# Shaping a nanobody interface against thioredoxin

The target was a thioredoxin from Bacteroidia, a member of a family of small proteins that reduce disulfide bonds.

Target sequence: METFADLISSPTPVLVDVFAEWCAPCKIMAGILKKVKETQGDSLRIIKIDIDKNMNIAQHYAISSVPTLMIFKNGKQLWRQSGVIEANELNKIVEMFK

Starting nanobody (VHH), 122 residues: QVQLVESGGGLVQAGGSLRLSCAASGFTSLLDSLAWFRRAPGKEREFVAAITISGGDTFYTDSVKGRFTISRDHAKNTVSLQMNSLRPEDTAVYYCAALGLNVPGRSGRRYWGQGTRVTVSA

Structure prediction before any mutation:
């Protein structure tokens, strides 16, 4: 299994979904991310980080709300937003960072 | 104003039982779920159990499955944690937590109580 640092170093955009299992908005976002992955295919990697099992990542990125989405490419954070975002808007954002 | 008030902590011998309670107020229309976390001495806070308000679905960390039961009183937004077969490693400060919904953006903000101490002696 790759480390978080390894995953975000990818030259392909990596969308990180920071979520909690007990979070209803996170379940909604998970469904949206399936649609985004279907659209983007191999041009986007999506990884999910359980905030309750990764408190160090939550502290490092100052994450207090779930879901929180971040996009990385070549080790750099390019974008971040908390809350549910609809598939068509998220696809437009991903296209900006390819 | 959001308030979470825990009660029921104390000292208990290994193998014993204890019931924690938490009263949540200030979120009646925006509350998504209630949870328990714990922090053992020298360790990070960790997830223990959660229950959703809408469906009553329950979640447990592996180390407590079969021993701890989370439940809520629908009328009062009160959550309880029944802790059976307690072990010394369950010694921790137990925190009530709530996930409060943020209408714009549909996100969940986490709120924390002040904690109640549970000590399990050998």

The site on the target comprised the stretch from Glu21 to Pro25, including Trp22; a helical patch around Ile51, Asp52, Met55 and Asn56; the loop from Ser64 to Pro67; and the segment from Ser82 to Val84. Residues are numbered sequentially along each chain, without an antibody numbering scheme.

All structures and binding effects described here were computed rather than measured. Each candidate was made from, and compared with, the best design so far, called the incumbent.

## CDR3 and the target's loops

The first candidate carried threonine in place of Gly105 and leucine in place of Arg106, both in CDR3, and was expected to be a stronger binder than the start. Position 105 kept its backbone hydrogen bond with target Val84. Leu106 gave up arginine's salt bridge to target Glu86 but still lay against Val84, a suitable nonpolar partner, while binder Ser107 gained contact with target Ser82. Neither mutation could be credited alone, and both were carried forward.

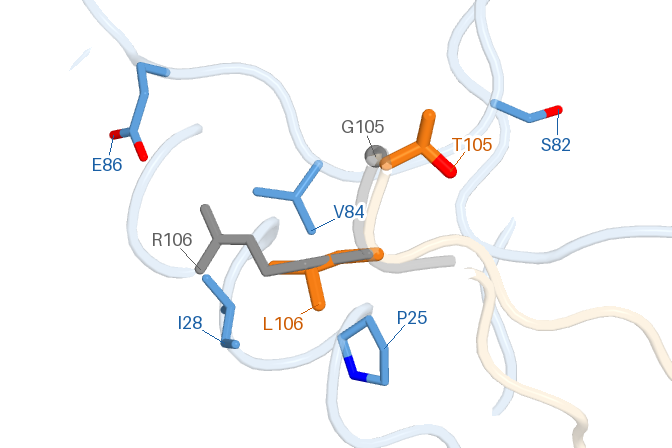
Threonine in place of Gly105 and leucine in place of Arg106 near target Ser82, Val84 and Glu86, with old side chains gray, new ones orange and target residues blue. Dashes in these pictures mark polar contacts in a single prediction; the discussion ignores those that don't recur across predictions.

Asparagine in place of Arg109, also in CDR3, was predicted to destabilize the complex severely. Either side chain only grazed target Ser64 and Ser65, but the neighboring binder residue, Arg110, lost its backbone hydrogen bond with Ser64. Arg109 may therefore have helped hold the loop in shape, and it was retained.

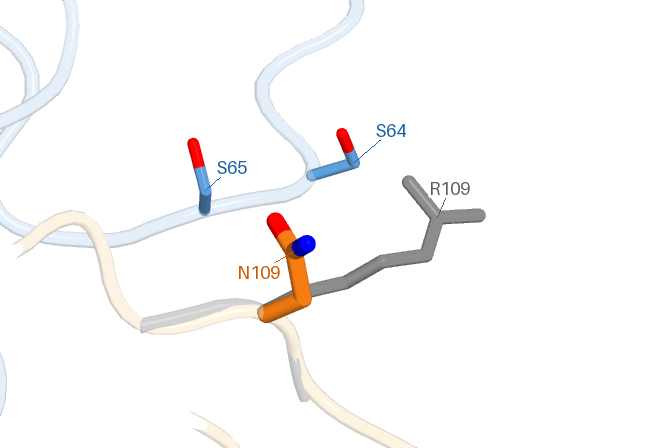
Asparagine in place of Arg109, beside target Ser64 and Ser65.

## Around target Trp22 and Cys23

With phenylalanine in place of Asp32 in CDR1, predicted affinity was far lower. The aspartate had formed a hydrogen bond to the backbone of target Ala24, which a phenyl ring cannot do. The candidate could not be placed reliably on the target, so the lost bond and added bulk were only plausible causes.

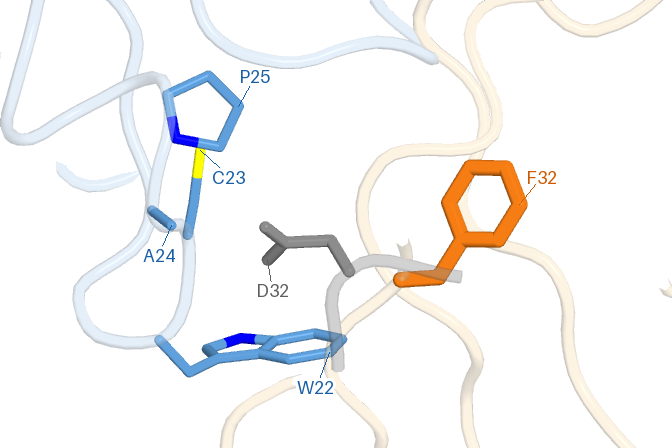
Phenylalanine in place of Asp32, overlaid on the incumbent's pose near target Trp22, Cys23, Ala24 and Pro25.

A candidate with phenylalanine in place of Leu99 in CDR3 was expected to be a much weaker binder. Leucine had nestled against target Trp22, Cys23 and Val66, whereas the variant gave no dependable model of the complex. Both residues are hydrophobic, which suggested that shape mattered here. Leu99 stayed.

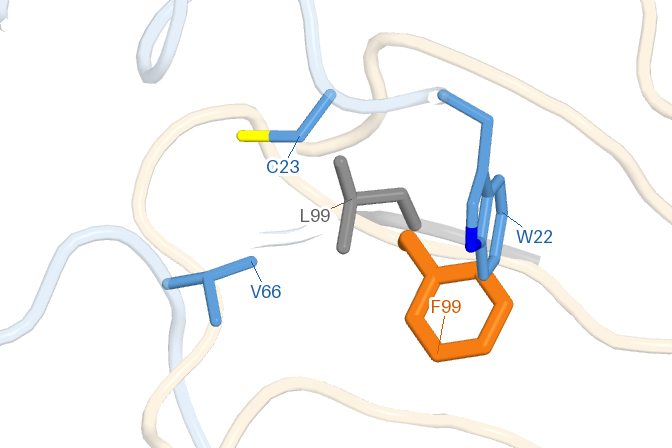
Phenylalanine in place of Leu99, overlaid on the incumbent's pose with target Trp22, Cys23 and Val66.

## Backbone pairing along CDR3

Tyrosine in place of binder Thr105 lowered the predicted affinity. The backbone hydrogen bond with target Val84 was present before and after, so the contacts did not explain the difference. The incumbent kept its threonine.

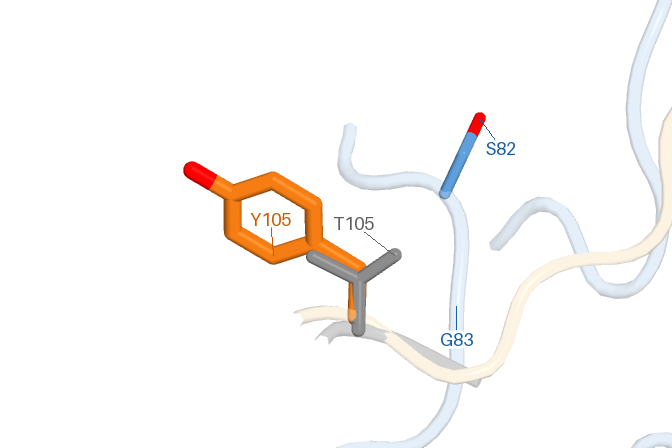
Tyrosine in place of Thr105, next to target Ser82 and Gly83.

Alanine in place of binder Gly108 was predicted to stabilize the complex, and this candidate became the incumbent. The backbone hydrogen bond with target Val66 persisted, and no new contact appeared. Because alanine allows fewer backbone conformations than glycine, it may have steadied the loop while adding very little volume.

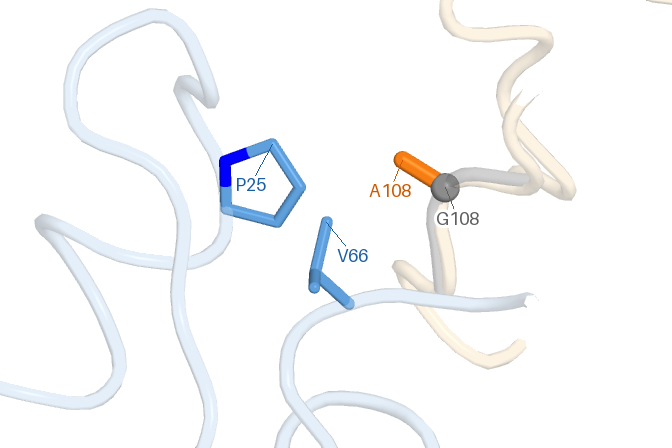
Alanine in place of Gly108, near target Pro25 and Val66.

## The CDRs facing target Trp22 and Val66

Predicted affinity fell sharply with lysine in place of Ser33 in CDR1. Serine had both rested against target Trp22 and formed a hydrogen bond to its backbone. No trustworthy arrangement emerged for the variant, perhaps because a long, charged chain fitted poorly so close to the tryptophan.

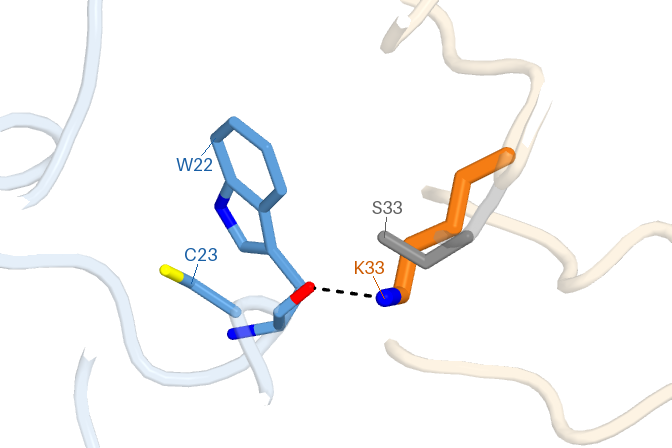
Lysine in place of Ser33, beside target Trp22 and Cys23.

Valine in place of the same Ser33 was expected to give a far weaker binder. How it would sit on the target remained uncertain. Valine is branched and lacks a hydroxyl, so it may have crowded target Trp22 or forfeited the hydrogen bond to its backbone. Serine was kept.

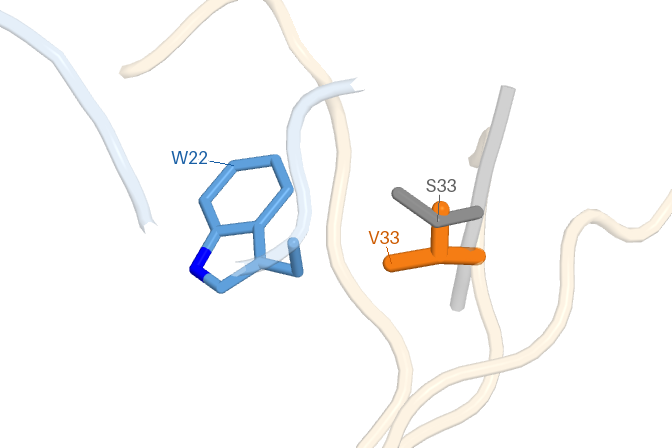
Valine in place of Ser33, beside target Trp22.

Phenylalanine in place of Ala108 in CDR3 was predicted to destabilize the complex greatly. Alanine's backbone had paired with that of target Val66, but the variant had no well-defined binding geometry. Where two backbones approach this closely, there may be room for a methyl group but not for a ring.

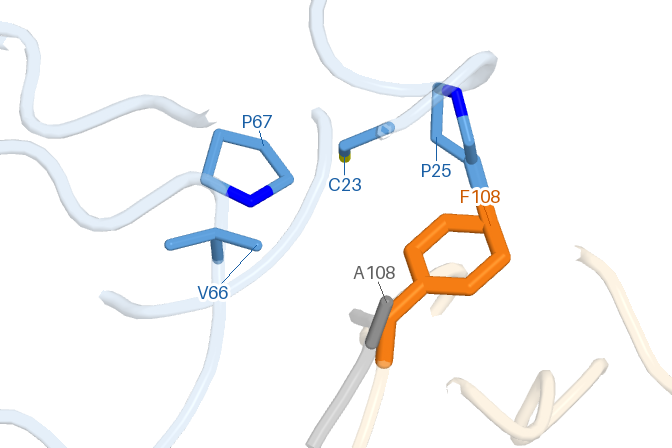
Phenylalanine in place of Ala108, among target Cys23, Pro25, Val66 and Pro67.

The next candidate combined methionine in place of Ala50 in CDR2 with tyrosine in place of Ser107 in CDR3, and its predicted affinity was much lower. The original small residues had touched target Trp22 and Ser82, respectively. Either enlargement could have caused crowding, but the modelled complex was unreliable and the two effects could not be separated. Neither mutation was kept.

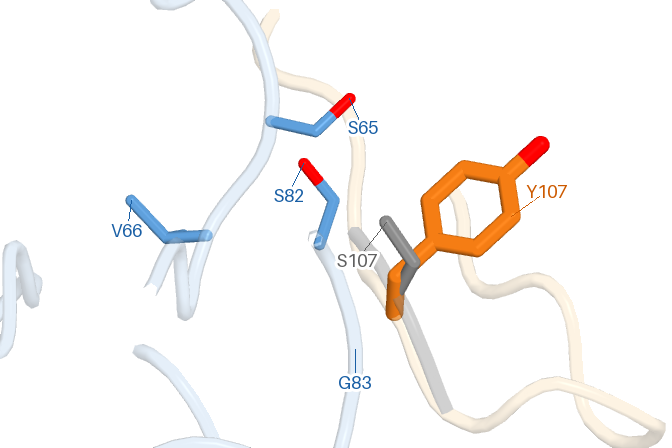
Tyrosine in place of Ser107, near target Ser65, Val66, Ser82 and Gly83.

With glycine in place of Asp32, the nanobody was expected to be a much weaker binder. The side chain that had bonded to the backbone of target Ala24 was gone, and no convincing placement was found. Since glycine and phenylalanine both fared badly, bulk alone could not be the explanation; aspartate's polar group probably contributed something of its own.

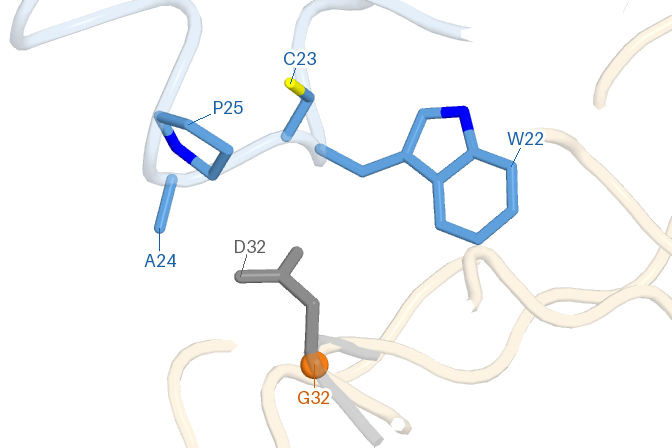
Glycine in place of Asp32, overlaid on the incumbent's pose by target Trp22 through Pro25.

Glutamate in place of binder Ala108 gave a far lower predicted affinity. The model was too uncertain to show whether the backbone bond with target Val66 survived. Like phenylalanine, glutamate may have been too large, and it would also have brought a charge into largely nonpolar surroundings. Alanine remained.

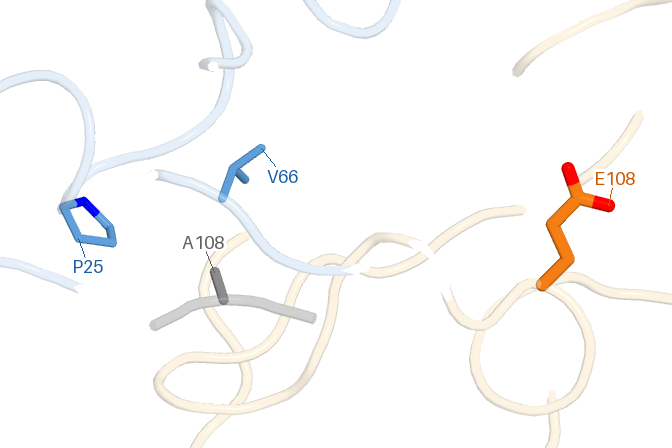
Glutamate in place of Ala108, overlaid on the incumbent's pose near target Pro25 and Val66.

## The helical patch and the neighbors of target Trp22

Phenylalanine in place of Arg110 in CDR3 raised the predicted affinity. Arginine had contacted target Ile51 and formed a salt bridge with Asp52. The ring surrendered that bridge, kept the Ile51 contact and the backbone hydrogen bond with target Ser64, and settled against target Trp22, Ser64 and Val66.

The binder's framework contacts shifted too: Glu44 now met target Asn56 and bonded to its backbone, while Phe47 took over from Phe37 against target Asp52. Broader nonpolar contact, perhaps helped by these shifts, appeared to outweigh the charge pair. This candidate became the incumbent.

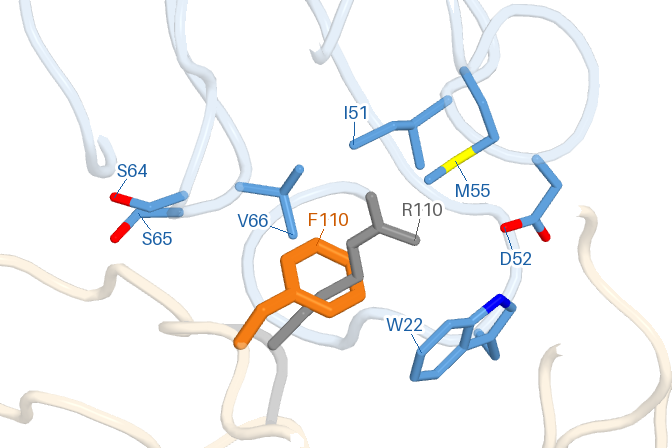
Phenylalanine in place of Arg110, among target Trp22, Ile51, Asp52, Ser64 and Val66.

Leucine in place of Ala50, together with phenylalanine in place of Ala108, was predicted to destabilize the complex severely. These binder alanines had lain against target Trp22 and paired with target Val66, respectively, and the variant could not be positioned with any certainty. Phe108 had already been very costly alone, so the result said little about Leu50. Both alanines stayed.

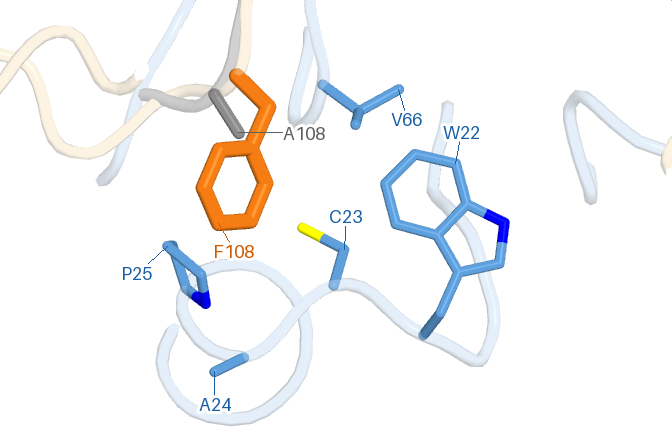
Phenylalanine in place of Ala108, near target Trp22 through Pro25 and Val66.

Isoleucine in place of Leu99 in CDR3 was expected to make a much weaker binder. Leucine had reached target Trp22, Cys23 and Val66, but its isomer reached only Trp22. Binder Ser107 also lost contact with target Ser82, although Phe110 gained one with target Ser65. Moving the branch nearer the backbone apparently spoiled the fit, reinforcing the earlier suggestion that this position depended on shape.

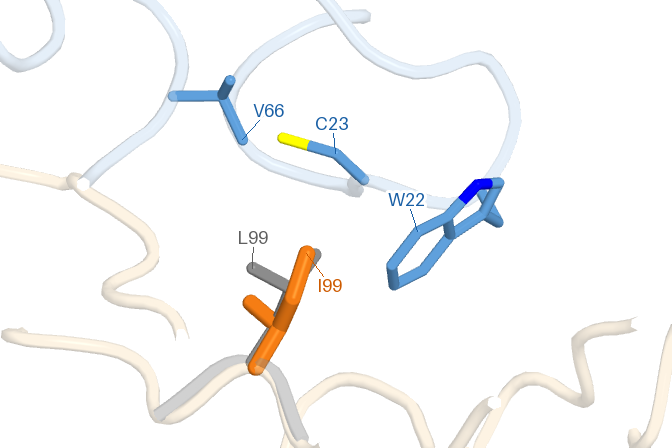
Isoleucine in place of Leu99, with target Trp22, Cys23 and Val66.

For a candidate with glycine in place of Ile53 in CDR2 and arginine in place of Phe110 in CDR3, predicted affinity was far lower. Arginine recovered the salt bridge with target Asp52 but lacked the ring's contacts with Trp22 and Val66. Binder Phe37 parted from target Met55, and binder Glu44 from target Asn56. Reversing a favorable mutation probably explained some of the loss. Position 53 made no consistent target contact in either form, though glycine might have loosened CDR2. The incumbent stood.

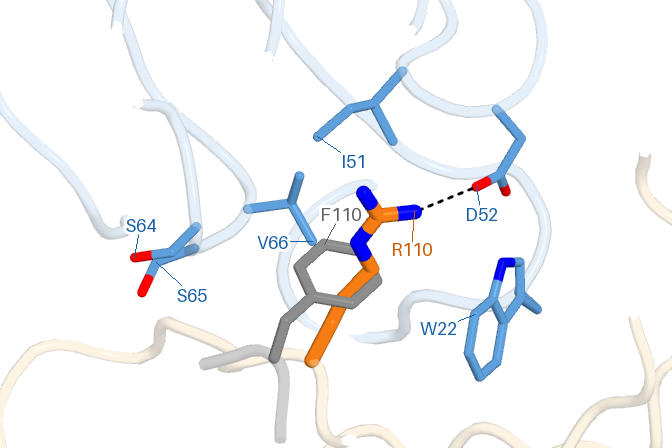
Arginine in place of Phe110, among target Trp22, Ile51, Asp52, Ser64 and Val66.

## The CDR1 side of the interface

Lysine in place of Ser33, now in the incumbent bearing Phe110, was predicted to destabilize the complex greatly. This time the model showed lysine preserving both the contact with target Trp22 and the hydrogen bond to its backbone. Farther away, however, binder Phe37 and Glu44 lost their hold on target Met55 and Asn56. Accommodating the longer side chain may have tilted the framework away from the helical patch.

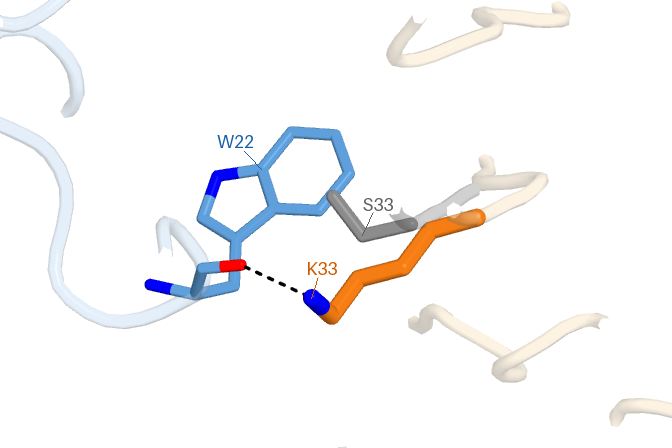
Lysine in place of Ser33, next to target Trp22.

Phenylalanine in place of Asp32, in the same incumbent, was expected to yield a far weaker binder. Here aspartate only skimmed target Trp22 through Pro25, and phenylalanine made no lasting contact. The differences appeared in CDR3: Leu106 replaced Leu101 against target Pro25, Thr105 lost its backbone bond with target Val84, and Ser107 left target Ser82. Asp32 may thus have helped position CDR3, and it was retained.

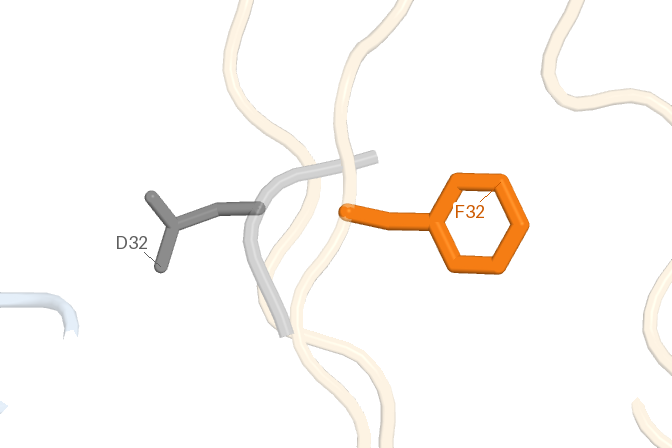
Phenylalanine in place of Asp32, with the incumbent overlaid on the new pose and no target residue near enough to be drawn.

## The whole interface

The best design overall carried threonine in place of Gly105, leucine in place of Arg106, alanine in place of Gly108 and phenylalanine in place of Arg110. Its predicted affinity was far higher than that of the start, and its interface was modelled with confidence.

Final sequence: QVQLVESGGGLVQAGGSLRLSCAASGFTSLLDSLAWFRRAPGKEREFVAAITISGGDTFYTDSVKGRFTISRDHAKNTVSLQMNSLRPEDTAVYYCAALGLNVPTLSARFYWGQGTRVTVSA

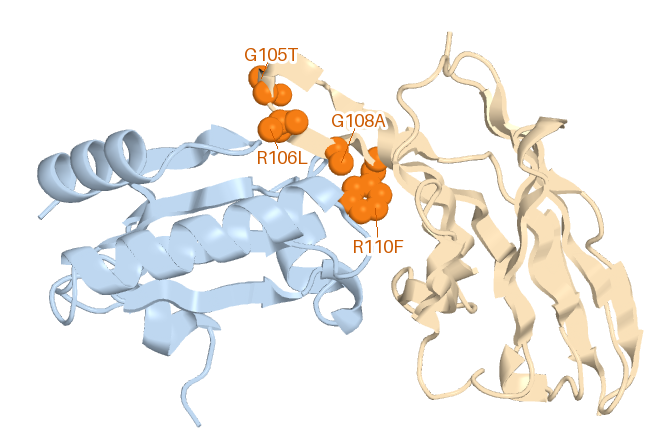
The final complex, with the target pale blue, the binder pale orange and the side chains that differ from the start as orange spheres.

The predictions favored a binder that enclosed target Trp22 with small residues (Ser33, Ala35 and Ala50), aromatic rings (Phe37, Phe47, Phe59 and Phe110) and Leu99. They also favored a CDR3 whose backbone paired with the target's: Thr105 and Leu106 with Val84, Ala108 with Val66, and Phe110 with Ser64. Around these, binder Leu101, Ser107 and Glu44 met target Pro25, Ser82 and Asn56, respectively.

Among the side chains compared, the predictions preferred a small hydroxyl at binder position 33, leucine's particular shape at 99, threonine over tyrosine at 105, a methyl group at 108, and an aromatic ring over a salt-bridging arginine at 110. They argued against larger residues at 33 and 108, against treating hydrophobic residues as interchangeable at 99, and against assuming that Asp32 and Arg109 were dispensable because they made so little direct contact with the target.